Q: What chemical problem does this site pose?

A: The target, a DUF2442 domain-containing protein from Gammaproteobacteria, sets exposed aromatic and aliphatic side chains among acidic and basic ones. A binder has to cover the greasy parts while giving nearby charges a partner or leaving them in water. Nothing here comes from an assay: structures and effects on binding are all model predictions.

Q: The target sequence is: MPRVTAVEALSNYLLLVHFDNARQRKYDLKPLLAKPLFAELKNPRIFRQVSVEPGGYAVSWETGADISEYELWRNGVEVYP

The starting design, an 89-residue helical minibinder, is: MTRRERRRARERLIELMREAIVAAERGATIPERRRLERRIQDVARDDPVLDLLAALFVGPWGLVDPGDEAELAVVLRQMRAVLRALERA

How do they meet?

A: The binder's second helix faces the target's Glu53, Tyr57 and Asp66. Its third lies against the target's Met1, Phe38 and Tyr70, and the following loop meets target residues Lys35 to Leu37. Each candidate carries substitutions in the binder and is compared with the reference, the best design so far.

Q: With Arg34Lys, Val75Ala and Gln78His, is predicted binding tightened or loosened?

A: Tightened, by the look of it, and this candidate becomes the reference. In the second helix, Lys34 keeps the salt bridges arginine makes to the target's Glu53 and Asp66. Positions 75 and 78, in the fourth helix, have no lasting target contact before or after, so the contacts leave the gain unexplained.

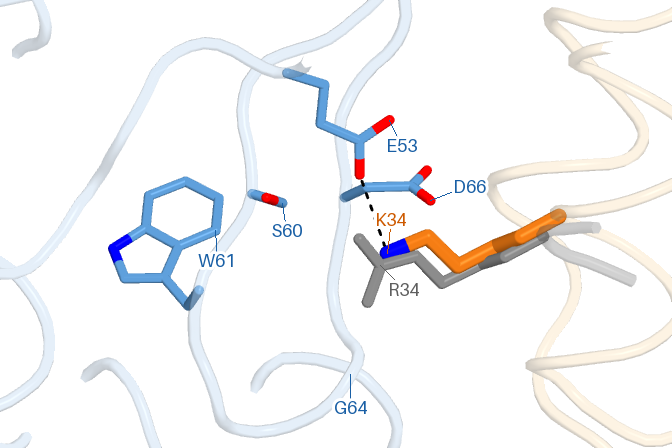
Arg34Lys near the target's Glu53 and Asp66, with the old side chain gray, the new one orange and target residues blue. Each close-up shows one of several predicted models, with close polar atoms joined by dashes; only those that persist from model to model count as bonds in the text.

Q: Do Gln41Glu, Asp42Tyr and Ala55Pro sacrifice predicted binding strength?

A: Yes, a great deal, and no reliable complex emerges. In the reference, Gln41 rests on the target's Tyr57 and hydrogen-bonds to its Glu69, Asp42 grazes that tyrosine, and Ala55 touches the target's Met1 and Tyr70. Glutamate could repel the target's Glu69, and proline could distort the third helix, but neither is tested alone.

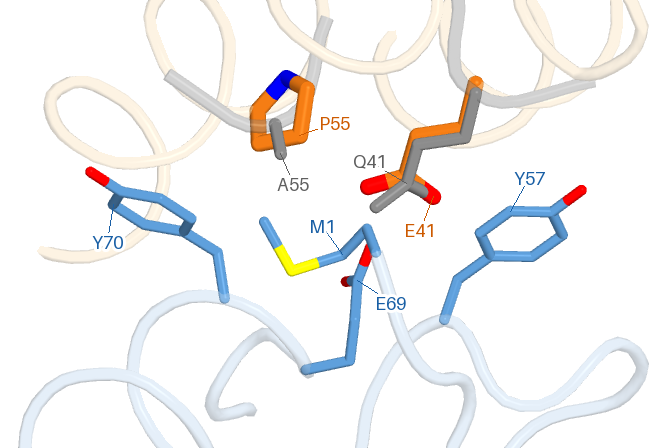
Ala55Pro and Gln41Glu with the target's Met1, Tyr57, Glu69 and Tyr70.

Q: Is binding lost with Thr29Pro, Lys34Arg and Leu53Tyr?

A: Yes, predicted binding declines steeply. Arg34 keeps the bridge to the target's Asp66 but loses its Glu53. Yet arginine reaches both in the starting design, so the loop proline or the third-helix tyrosine may be disturbing the binder's shape, though neither position holds a target contact.

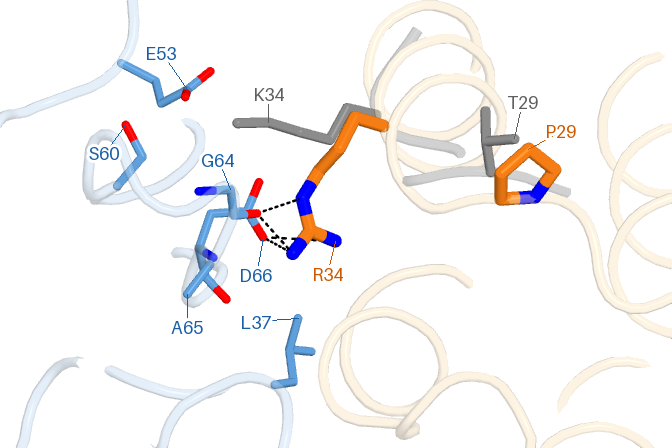
Lys34Arg and Thr29Pro, with target residues including Leu37, Glu53 and Asp66.

Q: What's the binding verdict on Arg10Lys with Gly59Ala?

A: Indifferent: no real change is predicted, and the reference stays. Position 10, in the first helix, makes no lasting target contact. In the third, Ala59 rests on the target's Tyr70, which glycine only brushes, while the binder's Leu63 loses contact with the target's Glu71. The two effects may cancel.

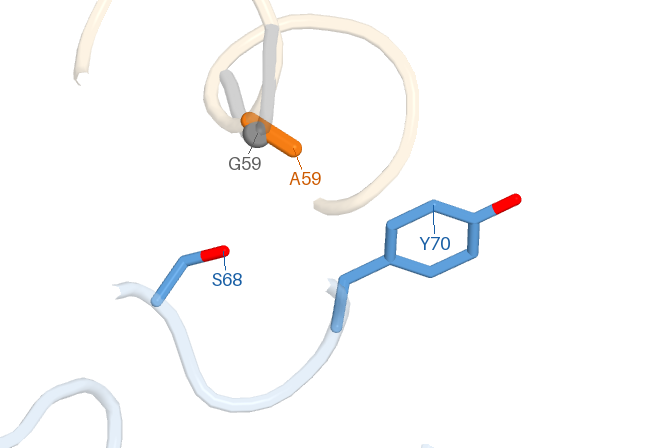
Gly59Ala beside the target's Ser68 and Tyr70.

Q: Do Gln41Val and Glu71Gln compromise binding relative to the reference?

A: Yes, severely in the prediction, which settles on no dependable arrangement. Valine cannot make glutamine's hydrogen bond to the target's Glu69, and suits a helix less well. Neutralizing the binder's Glu71, in the fourth helix, removes the charge that pairs with the target's Lys35. Either could matter.

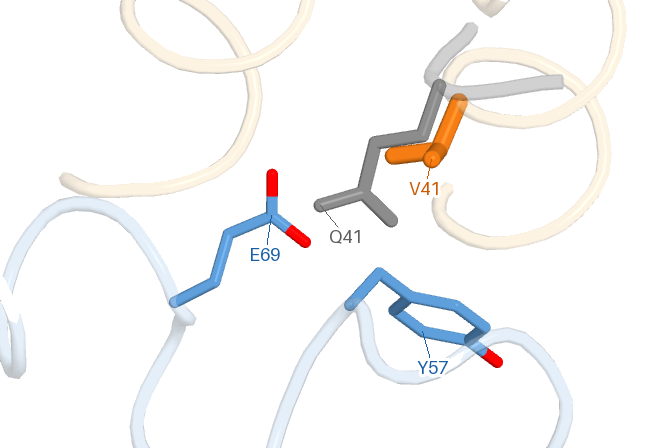
Gln41Val near the target's Tyr57 and Glu69.

Q: What do Gln41Glu and Leu63Asp do to affinity for the target?

A: They reduce predicted affinity sharply, leaving the binder's placement uncertain. Leu63, late in the third helix, normally lies against the target's Phe38 and Glu71, and its backbone hydrogen-bonds to the target's Lys35. Aspartate would bring a negative charge to an aromatic ring and another acid, while Glu41 again risks repulsion.

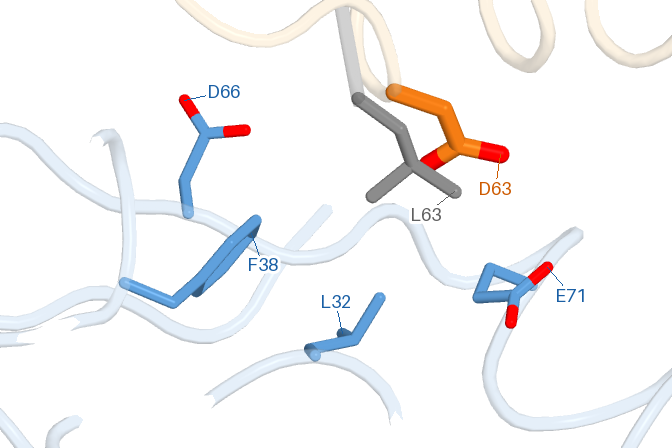
Leu63Asp laid onto the earlier design's pose, near the target's Leu32, Phe38, Asp66 and Glu71.

Q: With Lys34His and Glu71Asp, does binding tighten or loosen?

A: It loosens greatly, going by the model. His34 touches the target's Glu53 and hydrogen-bonds to its Asp66, but both salt bridges go, as expected of a mostly neutral side chain. Asp71 still pairs with the target's Lys35, though the binder's Asp65 no longer does. Weaker charge pairing at both spots is a plausible cause.

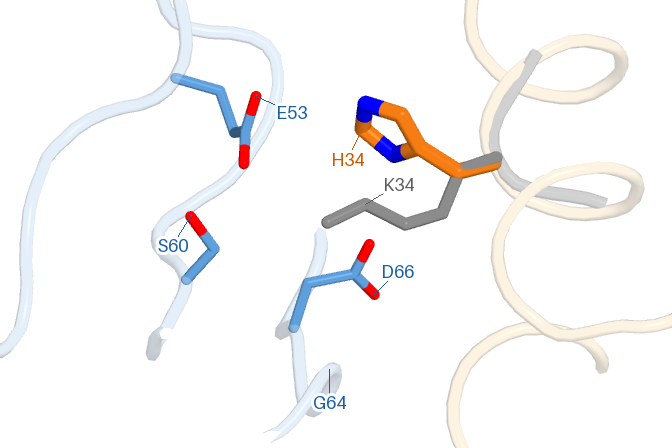
Lys34His near the target's Glu53 and Asp66.

Q: Is strength sacrificed with Asp42Glu and Leu63Glu?

A: Yes, predicted strength falls heavily, with no credible docking. Asp42 hardly meets the target, and glutamate keeps its charge, so suspicion falls on position 63. Both acids tried there would replace a hydrophobic contact with the target's Phe38, although each comes with another substitution.

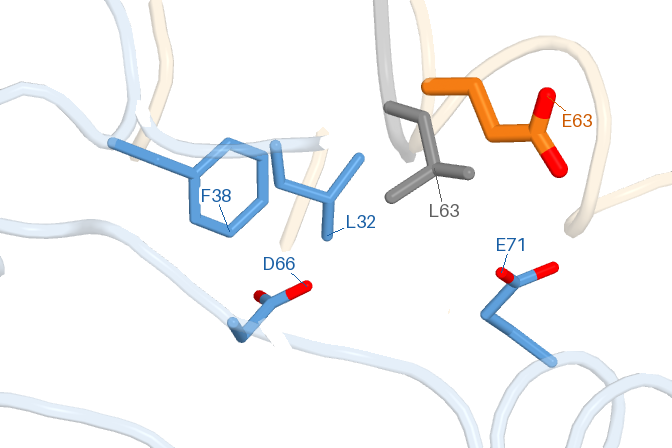
Leu63Glu laid onto the earlier design's pose, near the target's Leu32, Phe38, Asp66 and Glu71.

Q: Is binding lost with Glu37Asp, Gln41Trp and Asp51Ile?

A: Yes, predicted binding drops a long way. In the second helix, Asp37 remains an acid close to the target's Asp66, and Trp41 touches the target's Tyr57 but loses the hydrogen bond to its Glu69. In the third, Ile51 gives up aspartate's hydrogen bond to the backbone of the target's Met1 and merely skims its Arg3. Greasy side chains seem poor replacements for these polar links.

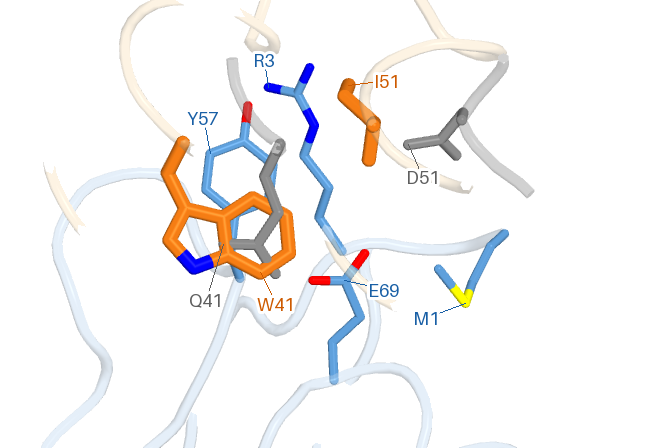
Gln41Trp and Asp51Ile with the target's Met1, Arg3, Tyr57 and Glu69.

Q: What's the verdict on Asp42Met, Leu56Gly and Val64Ala?

A: Unfavorable: weaker predicted binding. Leu56 lies against the target's Tyr70, which glycine scarcely reaches, and glycine may also loosen the third helix. Met42 and the loop's Ala64 lose faint contacts, and the binder's Asp65 lets go of the target's Lys35. New contacts from the binder's Leu52 and Pro60 apparently fail to compensate.

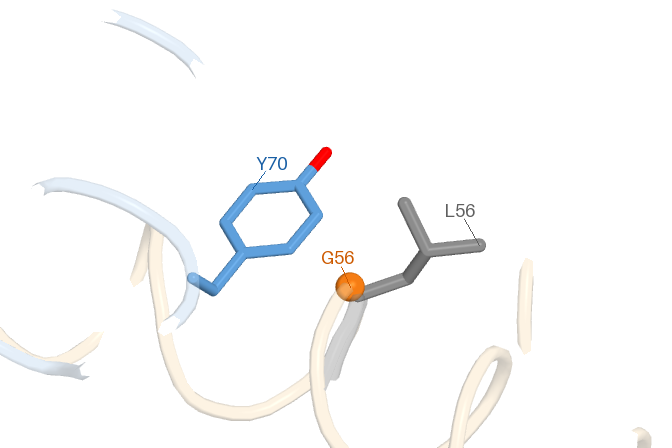
Leu56Gly beside the target's Tyr70.

Q: Do Ile30Phe, Asp65Gln and Glu71Pro compromise binding?

A: Yes, the prediction is far poorer and its geometry unreliable. Ile30, in the second helix, only skirts the target's Leu37 and Gly64. The loop's Asp65 does much more, bridging to the target's Lys35 and hydrogen-bonding to its Leu37 backbone. This candidate removes both acidic partners of that lysine, and proline may also strain the fourth helix.

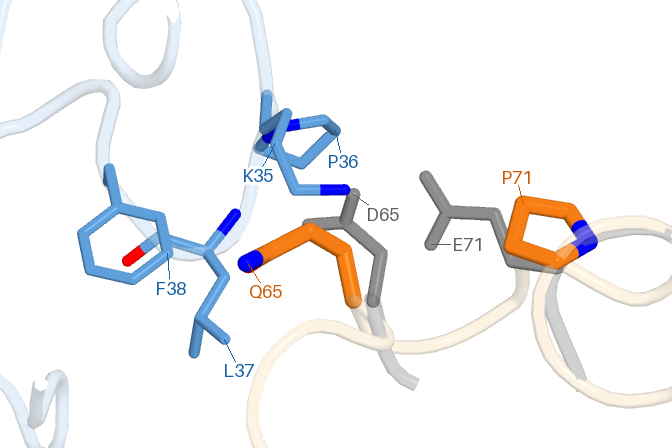
Asp65Gln and Glu71Pro laid onto the earlier design's pose, by the target's Lys35 to Phe38.

Q: What happens to affinity with Arg33His, Asp51Glu and Asp65Glu?

A: Computed affinity is much reduced, and no trustworthy complex forms. Arg33, in the second helix, has only a glancing contact with the target's Leu37 to lose. Both aspartates hydrogen-bond to target backbone, where reach matters, so an extra methylene could spoil the fit despite the conserved charge.

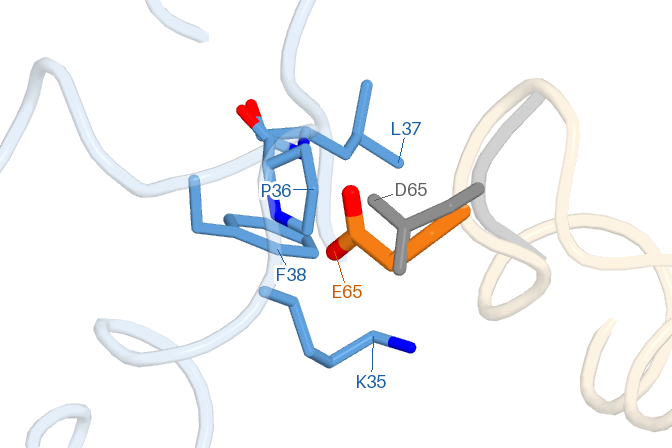
Asp65Glu laid onto the earlier design's pose, by the target's Lys35 to Phe38.

Q: With Leu56Met and Gly59Ala, is binding tightened or loosened?

A: Tightened, the model suggests, and this becomes the reference. Met56 keeps leucine's contact with the target's Tyr70, and Ala59 adds its own. The binder's Leu52 takes over from Ala55 against the target's Met1. Flexible methionine may fit the ring better. Since Ala59 brings no gain alongside Arg10Lys, Met56 or the pairing is the likelier cause.

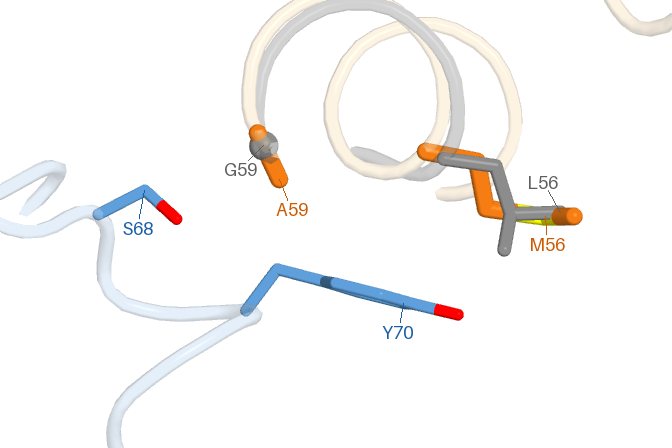
Gly59Ala and Leu56Met with the target's Ser68 and Tyr70.

Q: Do Met56Gly, Asp65Glu and Glu71Gly sacrifice strength?

A: Yes, the predicted loss is large, with no convincing placement. The glycines remove a side chain from the target's Tyr70 and a salt bridge from its Lys35, while Glu65 lengthens that lysine's remaining partner. Their shares cannot be separated.

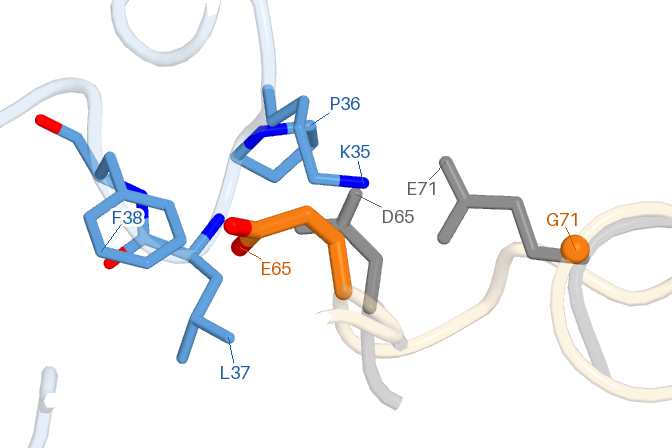
Asp65Glu and Glu71Gly laid onto the earlier design's pose, by the target's Lys35 to Phe38.

Q: Is binding lost with Arg39Ala?

A: No, the model has it gaining, and this is the new reference. Position 39, in the second helix, has no lasting target contact with either residue. Nearby, the binder's Arg33 gains a salt bridge to the target's Asp66, while Lys34 loses a hydrogen bond to the target's Gly64 backbone. The benefit seems indirect, perhaps from less crowded positive charge on this helix.

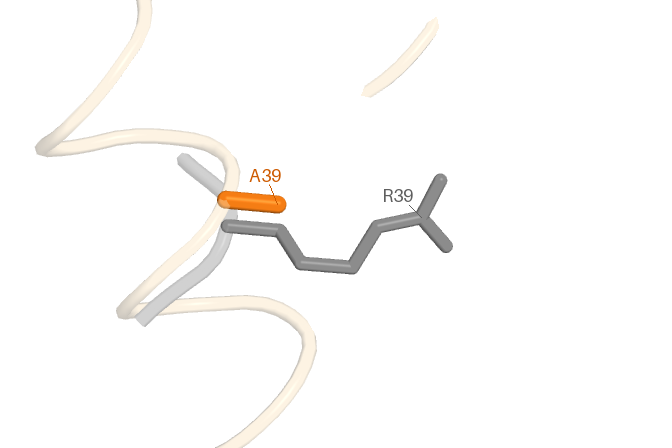
Arg39Ala, with no target residue close enough to be drawn.

Q: What's the binding verdict on Ala55Asn with Ala59Gly?

A: Unfavorable: much weaker predicted binding. Asn55 adds the target's Met1 and Glu69 to alanine's contact with its Tyr70, but Gly59 nearly loses that ring. The binder's Arg33 bridge disappears, and despite new contacts with the target's Tyr57, the binder's Arg45 approaches the target's like-charged Arg3. Earlier references tolerate Gly59, so asparagine may be shifting the fit.

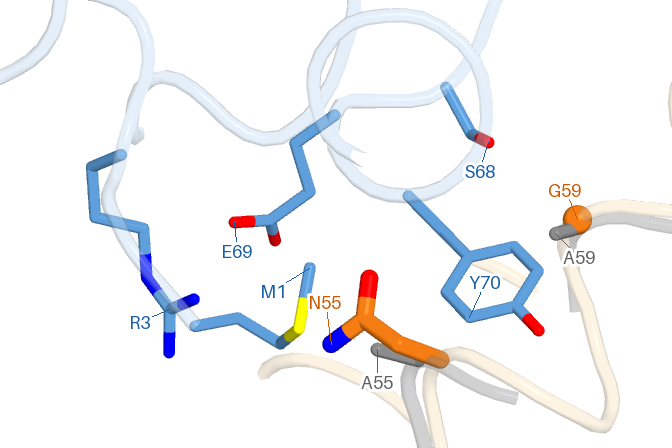
Ala55Asn and Ala59Gly with target residues including Met1, Glu69 and Tyr70.

Q: Do Gln41Asn and Ala55Arg compromise binding relative to the reference?

A: Yes, predicted binding is weaker. Asn41 still rests on the target's Tyr57. Arg55 reaches much more of the target than alanine, bridging to its Glu69 and hydrogen-bonding to its Pro2 backbone. But it also sits near the target's Arg3, which loses its bridge to the binder's Asp51, and that may outweigh the additions.

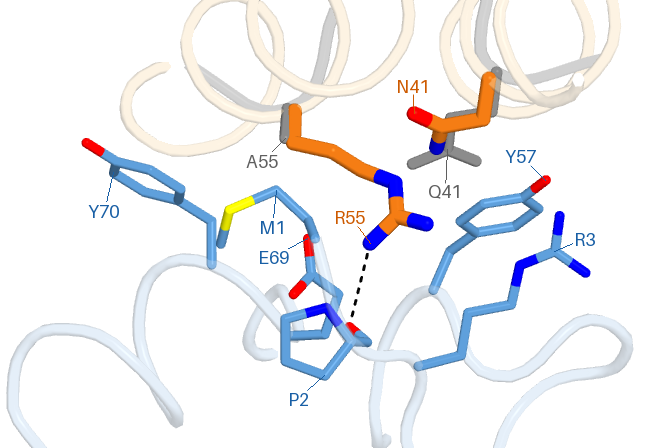
Ala55Arg and Gln41Asn with target residues including Arg3, Tyr57, Glu69 and Tyr70.

Q: Which design comes out best?

A: The Arg39Ala candidate, which also carries Arg34Lys, Leu56Met, Gly59Ala, Val75Ala and Gln78His. It is predicted to bind far better than the start, with a confidently modelled interface.

Its sequence is: MTRRERRRARERLIELMREAIVAAERGATIPERKRLERAIQDVARDDPVLDLLAAMFVAPWGLVDPGDEAELAVALRHMRAVLRALERA

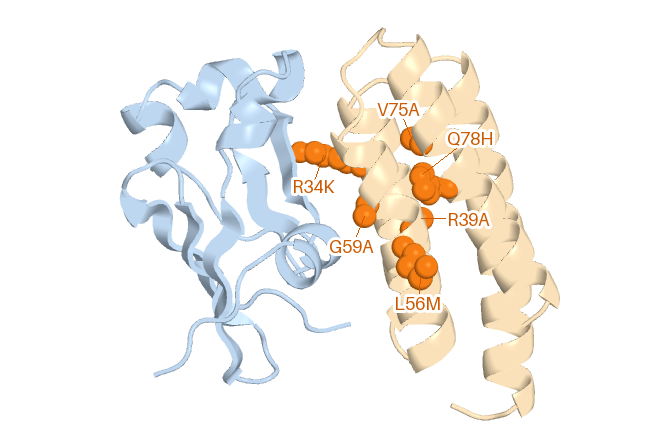
The final complex, target pale blue and binder pale orange, with side chains that differ from the start as orange spheres.

Q: What does this target want from a binder?

A: The predictions favor a nonpolar third helix: small alanines at 55 and 59 and methionine at 56 against the target's Tyr70, Leu52 on its Met1, and Leu63 on its Phe38. Around that they favor matched charges. The binder's Arg33 and Lys34 serve the target's Asp66, with Lys34 also reaching its Glu53. The binder's Asp65 and Glu71 hold the target's Lys35, and Asp51 meets the target's Arg3 and Met1 backbone. Glutamine remains the choice at 41, against the target's Tyr57, and alanine beats arginine at 39.

They disfavor acids at 41 or 63, histidine at 34, glycine at 56, proline or larger polar residues at 55, and lengthening the aspartates at 51 and 65. Those cautions come from combined substitutions, so each is an inference.